The target is a bacterial HNH domain-containing protein: MSENSGLAIPKPQWKKKRKRHKQSILNTARGTCFLCARLHNDLREKYTEEHHIIFGSGQRDISEAEGLKVDLCLDHHRAGPEAVHNNQEMRELLCRIVQEEYEKSHTREEWMDISRKNYLE

The starting binder is an antibody Fv with a heavy and a light chain: VH: EVQLVQSGAEVKKPGASVKVSCKASGYTFKFYNIHWVRQAPGQGLEWIGYIYPGDGKTTYRRKFQGRVTMTADTSTSTVYMELSSLRSEDTAVYYCARSNLALYPGVLQYWGQGTLVTVSS VL: DVQVTQSPSSLSASVGDRVTITCRSSQSYPETLANLLLSWYLHKPGKAPQLLIYEASSRASGVPDRFSGSGSGTDFTLTISSLQPEDFATYYCQQISVGSVTFGQGTKVEIK

Predicted complex (target, then binder):
Amino acid sequence: MSENSGLAIPKPQWKKKRKRHKQSILNTARGTCFLCARLHNDLREKYTEEHHIIFGSGQRDISEAEGLKVDLCLDHHRAGPEAVHNNQEMRELLCRIVQEEYEKSHTREEWMDISRKNYLE
Amino acid sequence: EVQLVQSGAEVKKPGASVKVSCKASGYTFKFYNIHWVRQAPGQGLEWIGYIYPGDGKTTYRRKFQGRVTMTADTSTSTVYMELSSLRSEDTAVYYCARSNLALYPGVLQYWGQGTLVTVSS
Amino acid sequence: DVQVTQSPSSLSASVGDRVTITCRSSQSYPETLANLLLSWYLHKPGKAPQLLIYEASSRASGVPDRFSGSGSGTDFTLTISSLQPEDFATYYCQQISVGSVTFGQGTKVEIK
């Protein structure tokens, strides 16, 4: 007997809510590549793909849930010499950048709980 | 503990060149642009240009094109700015500065102590 | 080239005063991008410039909360809510653009 009659029945607080896509915690302009802009001052609009920064088995969902993601052009995502898929140093750079941003409003302990690695040491 | 330490004051004659160094520490040198900014006596801040140490690519303000050369030595984590054909109006304090990659390029969070260059006849 | 104009060029104020400095940029980026590209700096003689505000309104680390930035698009404001003795300095806004960085001409804040 559930009716929308102006009396709301509270949902149980323990019920798991459906995930939704979170905005990145790193400030971005629409249609720009994060690494092009930050490394090369290239603010031109480009085709981009979303990259989840915390990389590994089962960790993509954490990146999505916490907004640990950036938009990258093909050269920085998959194809170029600075592409994160081909460059561990670049992947670790993004991890350091996003950890610094995350820890502005969270503790190191909270970061370790979600990422399992401290990139700032 | 990001630090930028510049070379000492210089006195030069008109027509000479000056080369100012900026030694960086406390971060991964090759990923962060180093900008140069000067202030002449009684004047405001004037941007000169920047270098990306990762590939040595430079961008200079048009006013300085042809007179300024910036280089980076990744083995010593040092950027150099050389200004040629000096004139008395080049008398200024010269600063190197670095951005934070979580911010857009040109946002200058860390600054060297400045280097006084005096051009006198 | 991008023009960045501050107003006023100088002002005299007393400790405790509210101070407002404006910055107008000739850059016409979309509002969202434009706001990411504007910063404010403090500069005292004999010291390096200090970042105060980035992205139009975000305070840099260690900057007291009496400093605030506002505005959008082409018109921006730095406000010091209660001027302190250490705040007498020259203030610069900065506009980032493709291939260049432009500082305003500066606003000198002097003790009355």

Residues are numbered sequentially along each chain, not by an antibody scheme. The site on the target includes a helix carrying Ala37 to His40, flanking loops carrying Asn27, Asn41 and Leu43, and a helical stretch from Glu89 to Glu101. The heavy chain mostly faces the helices, and the light chain the loops. Every structure and every effect on binding here comes from computation, not experiment.

## Design 1: heavy A102K

Between the start and its heavy A102K variant, neither is predicted to bind appreciably better. Ala102, in CDR-H3, only grazes the target. Lysine reaches target Ile97 and Glu100 and forms a salt bridge with Glu101, but it also nears target Lys104, whose like charge may cancel the benefit. The start remains the working design.

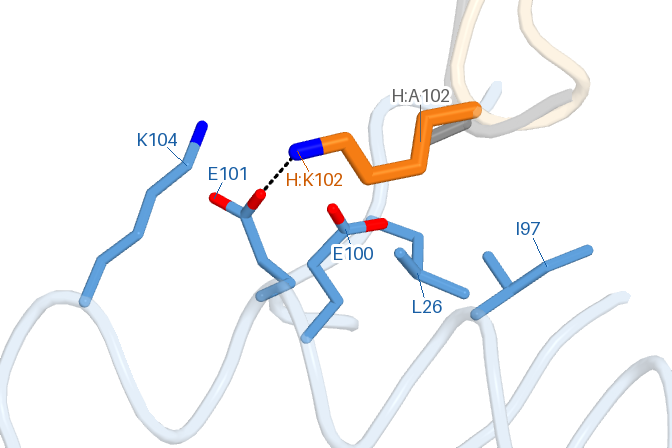
Heavy A102K, with the old side chain in gray, the new one in orange, and target residues including Glu101 and Lys104 in blue. Dashes in these pictures mark polar contacts in a single prediction; the text counts only contacts that most of the models share.

## Design 2: heavy Y32M

For heavy Y32M, the predicted outcome is essentially unchanged affinity. Tyr32, in CDR-H1, brushes target Leu93, while methionine finds no lasting contact. Heavy Leu101 loses its hold on target Arg38 and Leu39, perhaps offset by a new hydrogen bond from heavy Asn33 to the Arg38 backbone. Tyrosine stays.

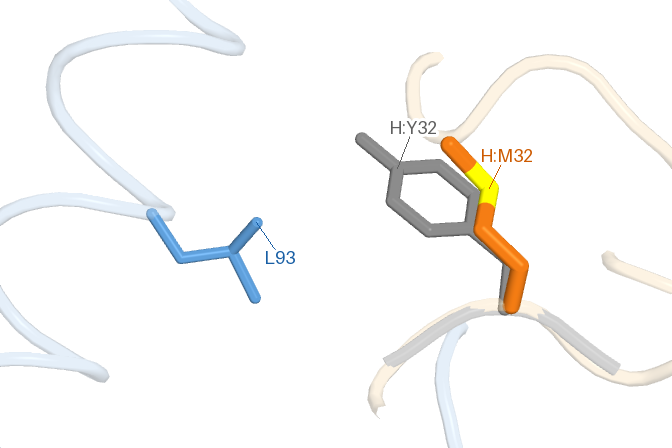
Heavy Y32M beside target Leu93.

## Design 3: light V98T

Light V98T is predicted to enhance binding. Val98, in CDR-L3, rests against target Leu43. Threonine is similar in size but has a hydroxyl, and it hydrogen-bonds to the Leu43 backbone. Next door, light Gly99 gains a backbone-to-backbone bond with target Asn41. This target loop seems to reward polar partners for its main chain, and the swap joins the working design.

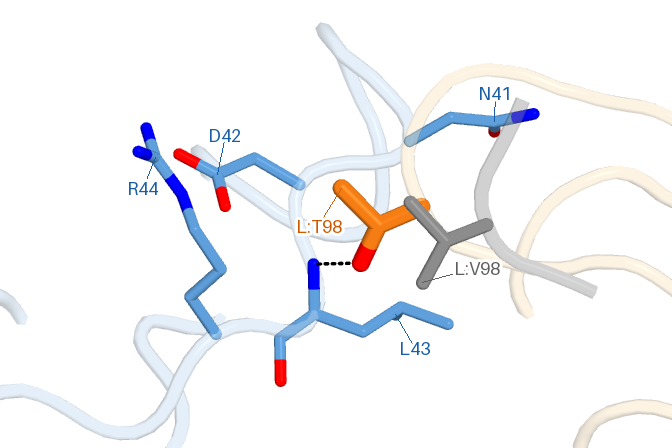
Light V98T beside target Asn41 to Arg44.

## Design 4: light I96L

Light I96L yields a binder expected to grip about as firmly as the working design. Ile96, in CDR-L3, scarcely reaches target Asn41, whereas leucine, branching farther from the backbone, lies against Asn41 and Leu43. The bond from light Gly99 to Asn41 disappears, possibly evening the trade. The swap is set aside.

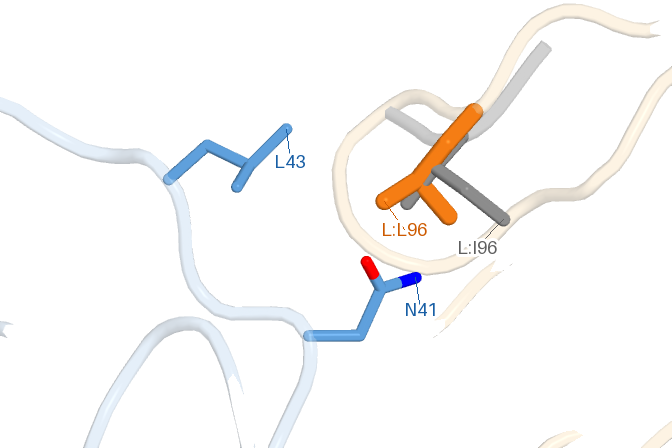
Light I96L with target Asn41 and Leu43.

## Design 5: heavy Y104D

Consider heavy Y104D, which hurts predicted binding badly. Tyr104, in CDR-H3, only skims target Arg38 in the working design, though it lies against Arg38 and Leu43 in the starting model. Aspartate might seem a natural partner for arginine, but the variant cannot be placed reliably on the target, so contacts cannot explain the loss. Tyrosine stays.

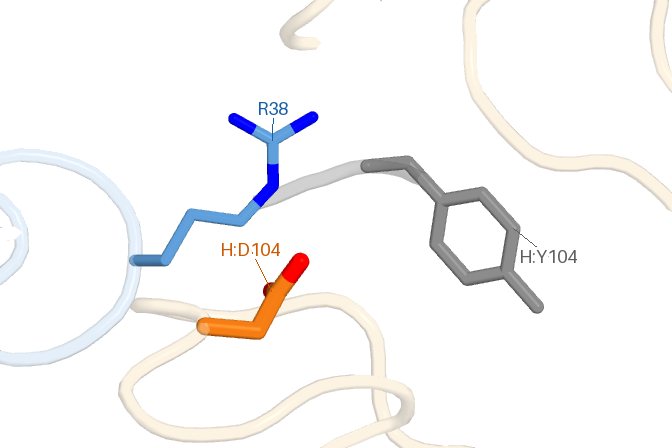
Heavy Y104D, laid onto the earlier design's pose, near target Arg38.

## Design 6: light E55H

With light E55H introduced, computed affinity holds roughly steady. Glu55, in CDR-L2, both touches and hydrogen-bonds to target Asn27. Histidine keeps the contact without the bond, suggesting that this bond adds little. The working design keeps glutamate.

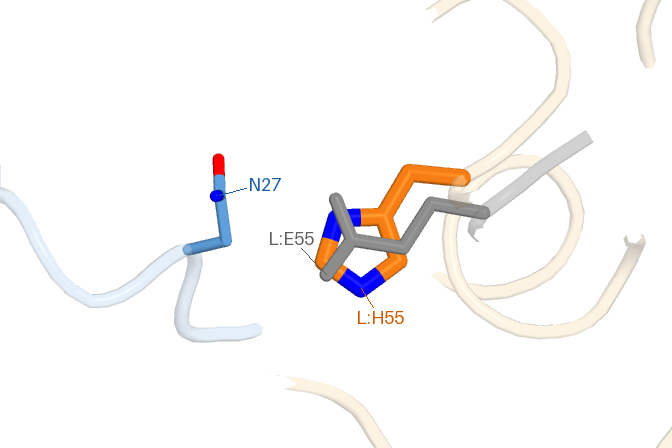
Light E55H next to target Asn27.

## Design 7: light T98I

Of the working design and its light T98I variant, the better predicted binder is the working design. Like the earlier valine, isoleucine leans on target Leu43 but has no hydroxyl to offer its backbone. The bond from light Gly99 to target Asn41 also goes. Both nonpolar residues trail threonine, which points to hydrogen bonding as its advantage. Threonine stays.

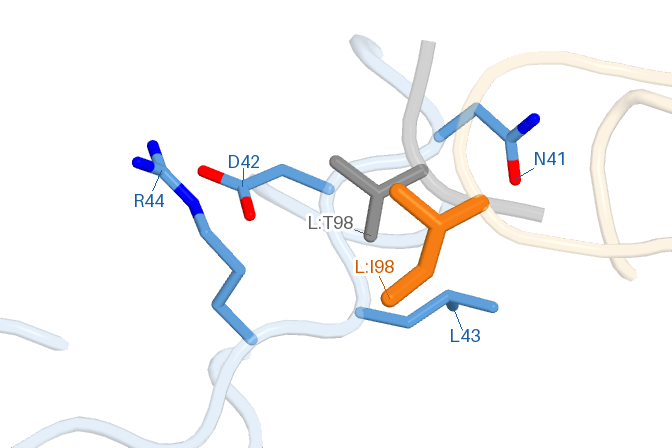
Light T98I beside target Asn41 to Arg44.

## Design 8: heavy Y52T/light L36R

For heavy Y52T/light L36R, the prediction is a large loss of affinity. Heavy Tyr52, in CDR-H2, covers target Leu39 and His40 and hydrogen-bonds to Glu82. The shorter threonine hardly reaches Leu39, and heavy Asn33 loses its bond to that residue's backbone. In CDR-L1, arginine extends light Leu36's contact with target Asn27 to target Thr28 and Ala29, bonding to the Thr28 backbone. Losing the ring is a plausible cause, but neither swap is tested alone. Neither is kept.

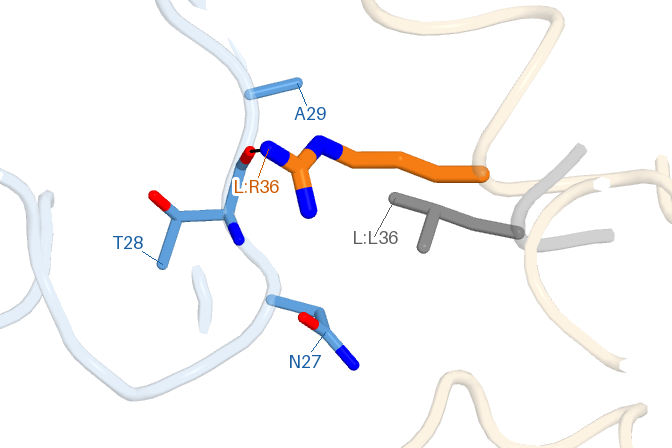
Light L36R with target Asn27, Thr28 and Ala29.

## Design 9: heavy T28E

Heavy T28E does next to nothing to modelled binding. Heavy Thr28, in CDR-H1, makes glancing contact with target Arg96, and glutamate turns this into a salt bridge. Pairing charges means giving up favorable interactions with water, which may absorb the gain. The swap is not kept.

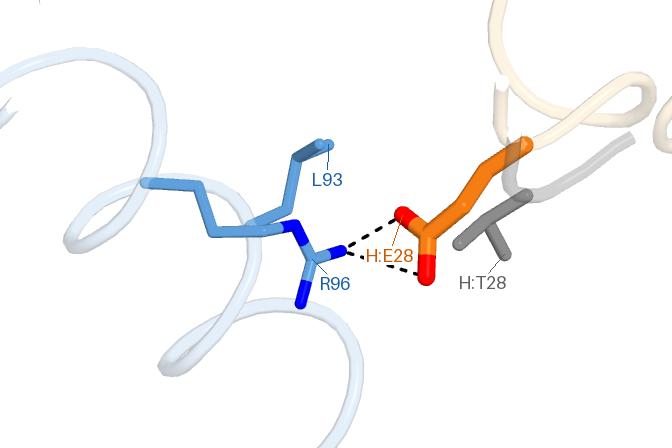
Heavy T28E near target Leu93 and Arg96.

## Design 10: heavy L108Y/light I96L

Heavy L108Y/light I96L yields a binder predicted to grip far more firmly. Light Leu96 again settles against target Asn41 and Leu43, where isoleucine only brushes Asn41. Heavy position 108, in CDR-H3, has no persistent target contact as leucine or tyrosine, and heavy Leu101 slips off target Leu39.

Since light I96L alone is neutral, the gain appears to need Tyr108, either by itself or together with Leu96. The contacts do not show why, though the ring might support the loop's shape. Both swaps enter the working design.

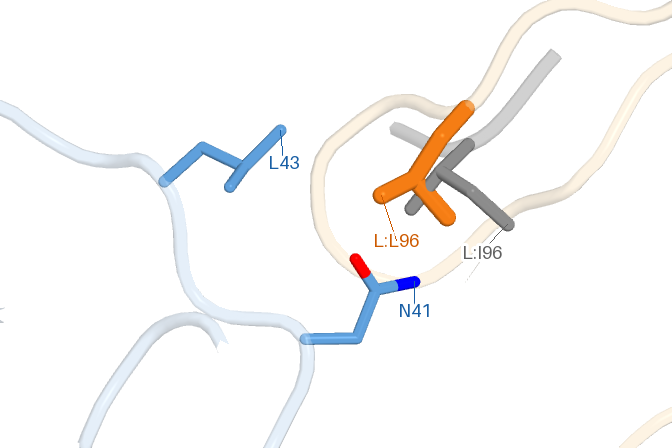
Light I96L beside target Asn41 and Leu43.

## Design 11: heavy F31Y

Now take heavy F31Y, which weakens predicted binding. Phe31, in CDR-H1, sits against target Glu89, Met90 and Leu93, and tyrosine retains only Leu93. Heavy Asn33 loses its bond to the target backbone, although heavy Leu101 regains target Leu39 and heavy Tyr104 bonds to target Arg38. The added hydroxyl may fit poorly on this largely nonpolar patch. Phenylalanine stays.

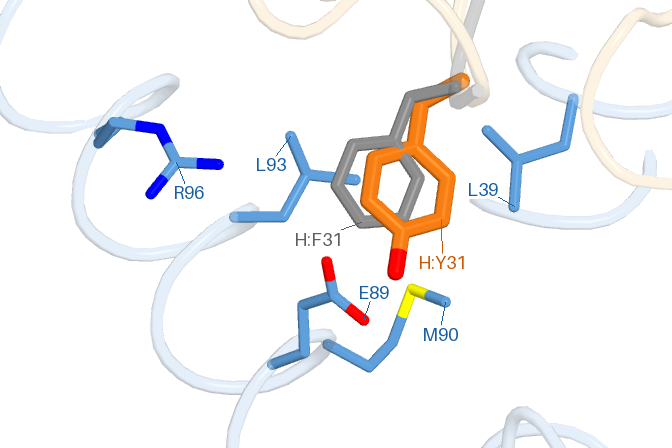
Heavy F31Y with target residues including Glu89, Met90 and Leu93.

## Design 12: heavy F31Y/Y104W

With heavy F31Y/Y104W introduced, computed affinity falls. Tyr31 touches target Leu93 and Arg96 but again misses Glu89 and Met90. Trp104 keeps tyrosine's contacts with target Ala37, Arg38 and Leu43, adds Ala29 and Thr32, and bonds to the Asn27 backbone. Meanwhile, heavy Tyr52 loses its bond to target Glu82, and light Leu36 leaves Asn27. The larger ring does not rescue F31Y, and its effect alone is unknown. Both swaps are dropped.

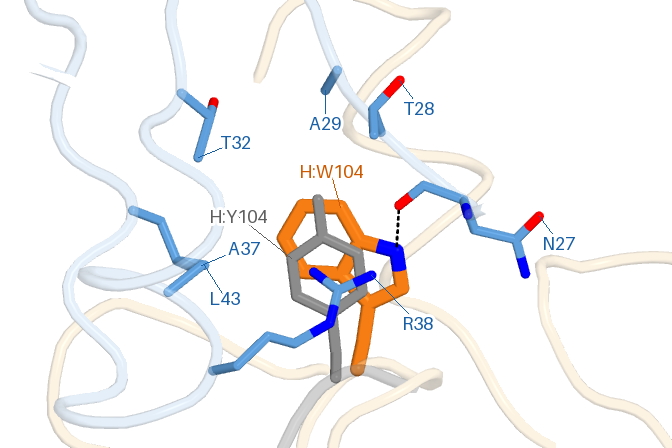
Heavy Y104W with target residues including Asn27, Ala37, Arg38 and Leu43.

## Design 13: heavy N33Y

Between the working design and its heavy N33Y variant, the prediction favors the working design by far. Asn33, in CDR-H1, hydrogen-bonds to the backbone of target Leu39. Tyrosine bonds to the backbones of Leu39, His40 and Asn41 and presses on Leu39 and His40. However, heavy Tyr52 loses target His40 and Glu82, and heavy Leu101 loses target Leu93. The bulky ring seems to win its contacts at its neighbors' expense, and it is not kept.

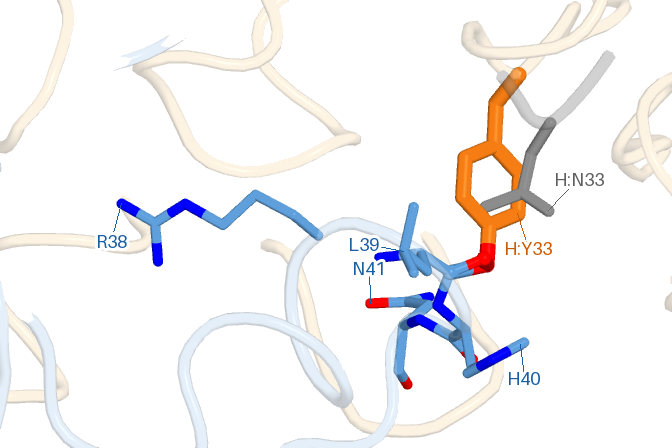
Heavy N33Y beside target Arg38 to Asn41.

## Design 14: heavy N33L

For heavy N33L, the predicted outcome is a gain of affinity. Leucine trades asparagine's hydrogen bond for close contact with target Leu39, His40 and Asn41. Heavy Tyr50 shifts its bond from the His40 backbone to Asn41, heavy Leu101 regains Leu39, and heavy Pro105 leaves target Arg38. Unlike tyrosine, leucine appears to fill the space without dislodging heavy Tyr52. It joins the working design.

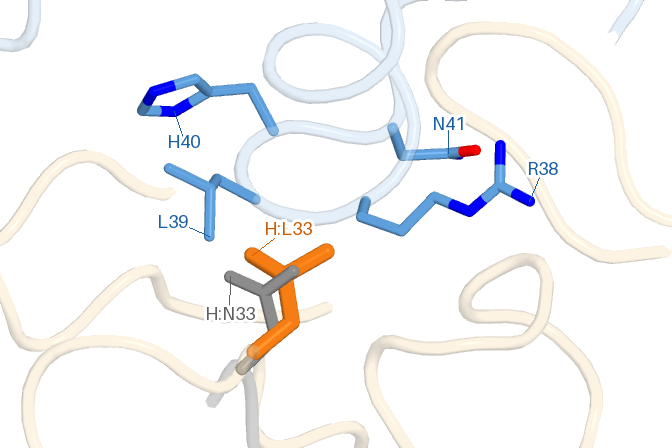
Heavy N33L beside target Arg38 to Asn41.

## Design 15: light Y29I

Light Y29I is predicted to reduce binding sharply. Tyr29, in CDR-L1, rests on target Leu43. The isoleucine variant has no dependable bound model, so it is unclear whether the ring matters for that contact or for the shape of its own loop. Tyrosine stays.

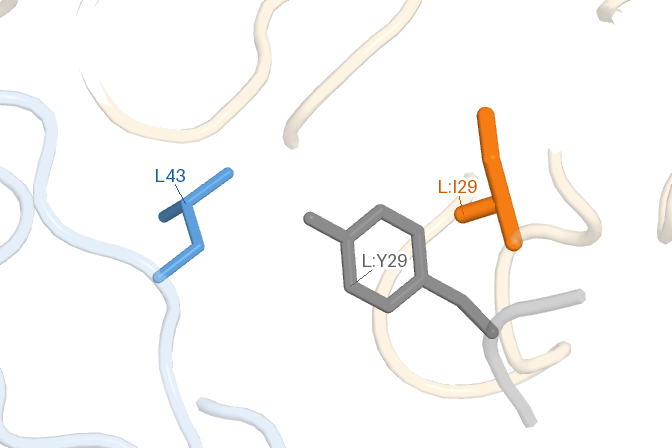
Light Y29I near target Leu43.

## Design 16: heavy L103Q

Heavy L103Q yields a binder expected to hold on about as firmly as the working design. Leu103, in CDR-H3, lightly touches target Arg38. Gln103 hydrogen-bonds to Arg38, but through its own backbone, which suggests that the side chain matters little. Heavy Leu33 also loses contact with target His40. Leucine stays.

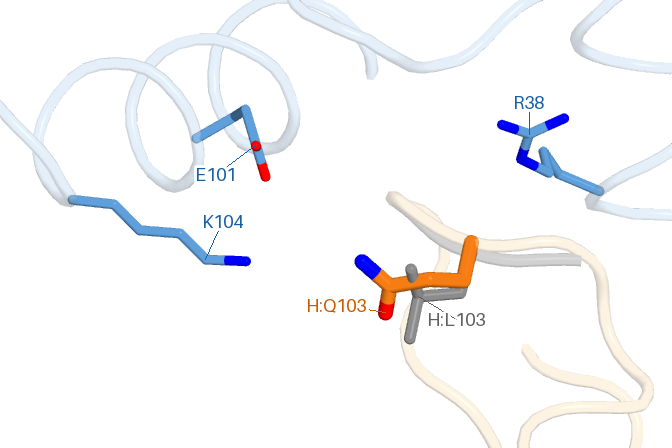
Heavy L103Q with target Arg38, Glu101 and Lys104.

## What the predictions favor

Design 14 is the best overall, carrying heavy N33L/L108Y and light I96L/V98T. Its interface is modelled with confidence, and it is predicted to bind far better than the start.

Its sequence is: VH: EVQLVQSGAEVKKPGASVKVSCKASGYTFKFYLIHWVRQAPGQGLEWIGYIYPGDGKTTYRRKFQGRVTMTADTSTSTVYMELSSLRSEDTAVYYCARSNLALYPGVYQYWGQGTLVTVSS VL: DVQVTQSPSSLSASVGDRVTITCRSSQSYPETLANLLLSWYLHKPGKAPQLLIYEASSRASGVPDRFSGSGSGTDFTLTISSLQPEDFATYYCQQLSTGSVTFGQGTKVEIK

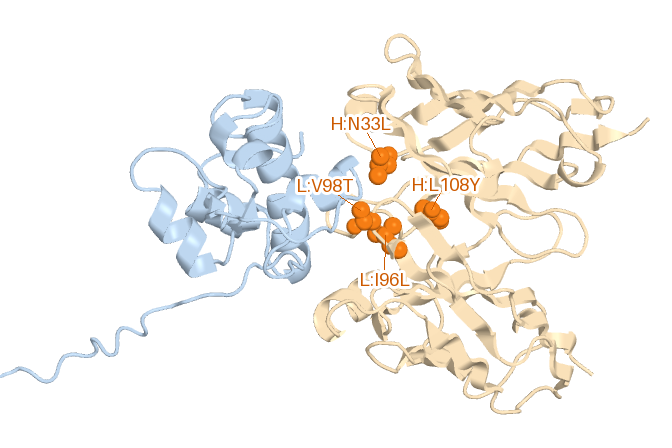
The final complex, with the target in pale blue, the binder in pale orange, and side chains that differ from the start as orange spheres.

Against the target's helices, the predictions favor well-fitted hydrophobic and aromatic side chains: phenylalanine at heavy 31 for target Met90 and Leu93, and a medium-sized leucine at heavy 33 alongside heavy Tyr52 for target Leu39 and His40. Heavy Leu101 spans both helices in the model, though it is never varied.

Around the target's Asn41 to Leu43 loop, they favor a small hydrogen-bonding residue at light 98 and tyrosines at light 29 and heavy 104. They also favor light Leu96 paired with heavy Tyr108, so positions outside the contact surface deserve attention.

They argue against tyrosine at heavy 31 or 33, nonpolar residues at light 98, aspartate at heavy 104, isoleucine at light 29, and possibly a small side chain at heavy 52. Extra salt bridges from heavy 28 or 102 bring no clear predicted gain. On this target, a new contact is best judged together with what it costs its neighbors.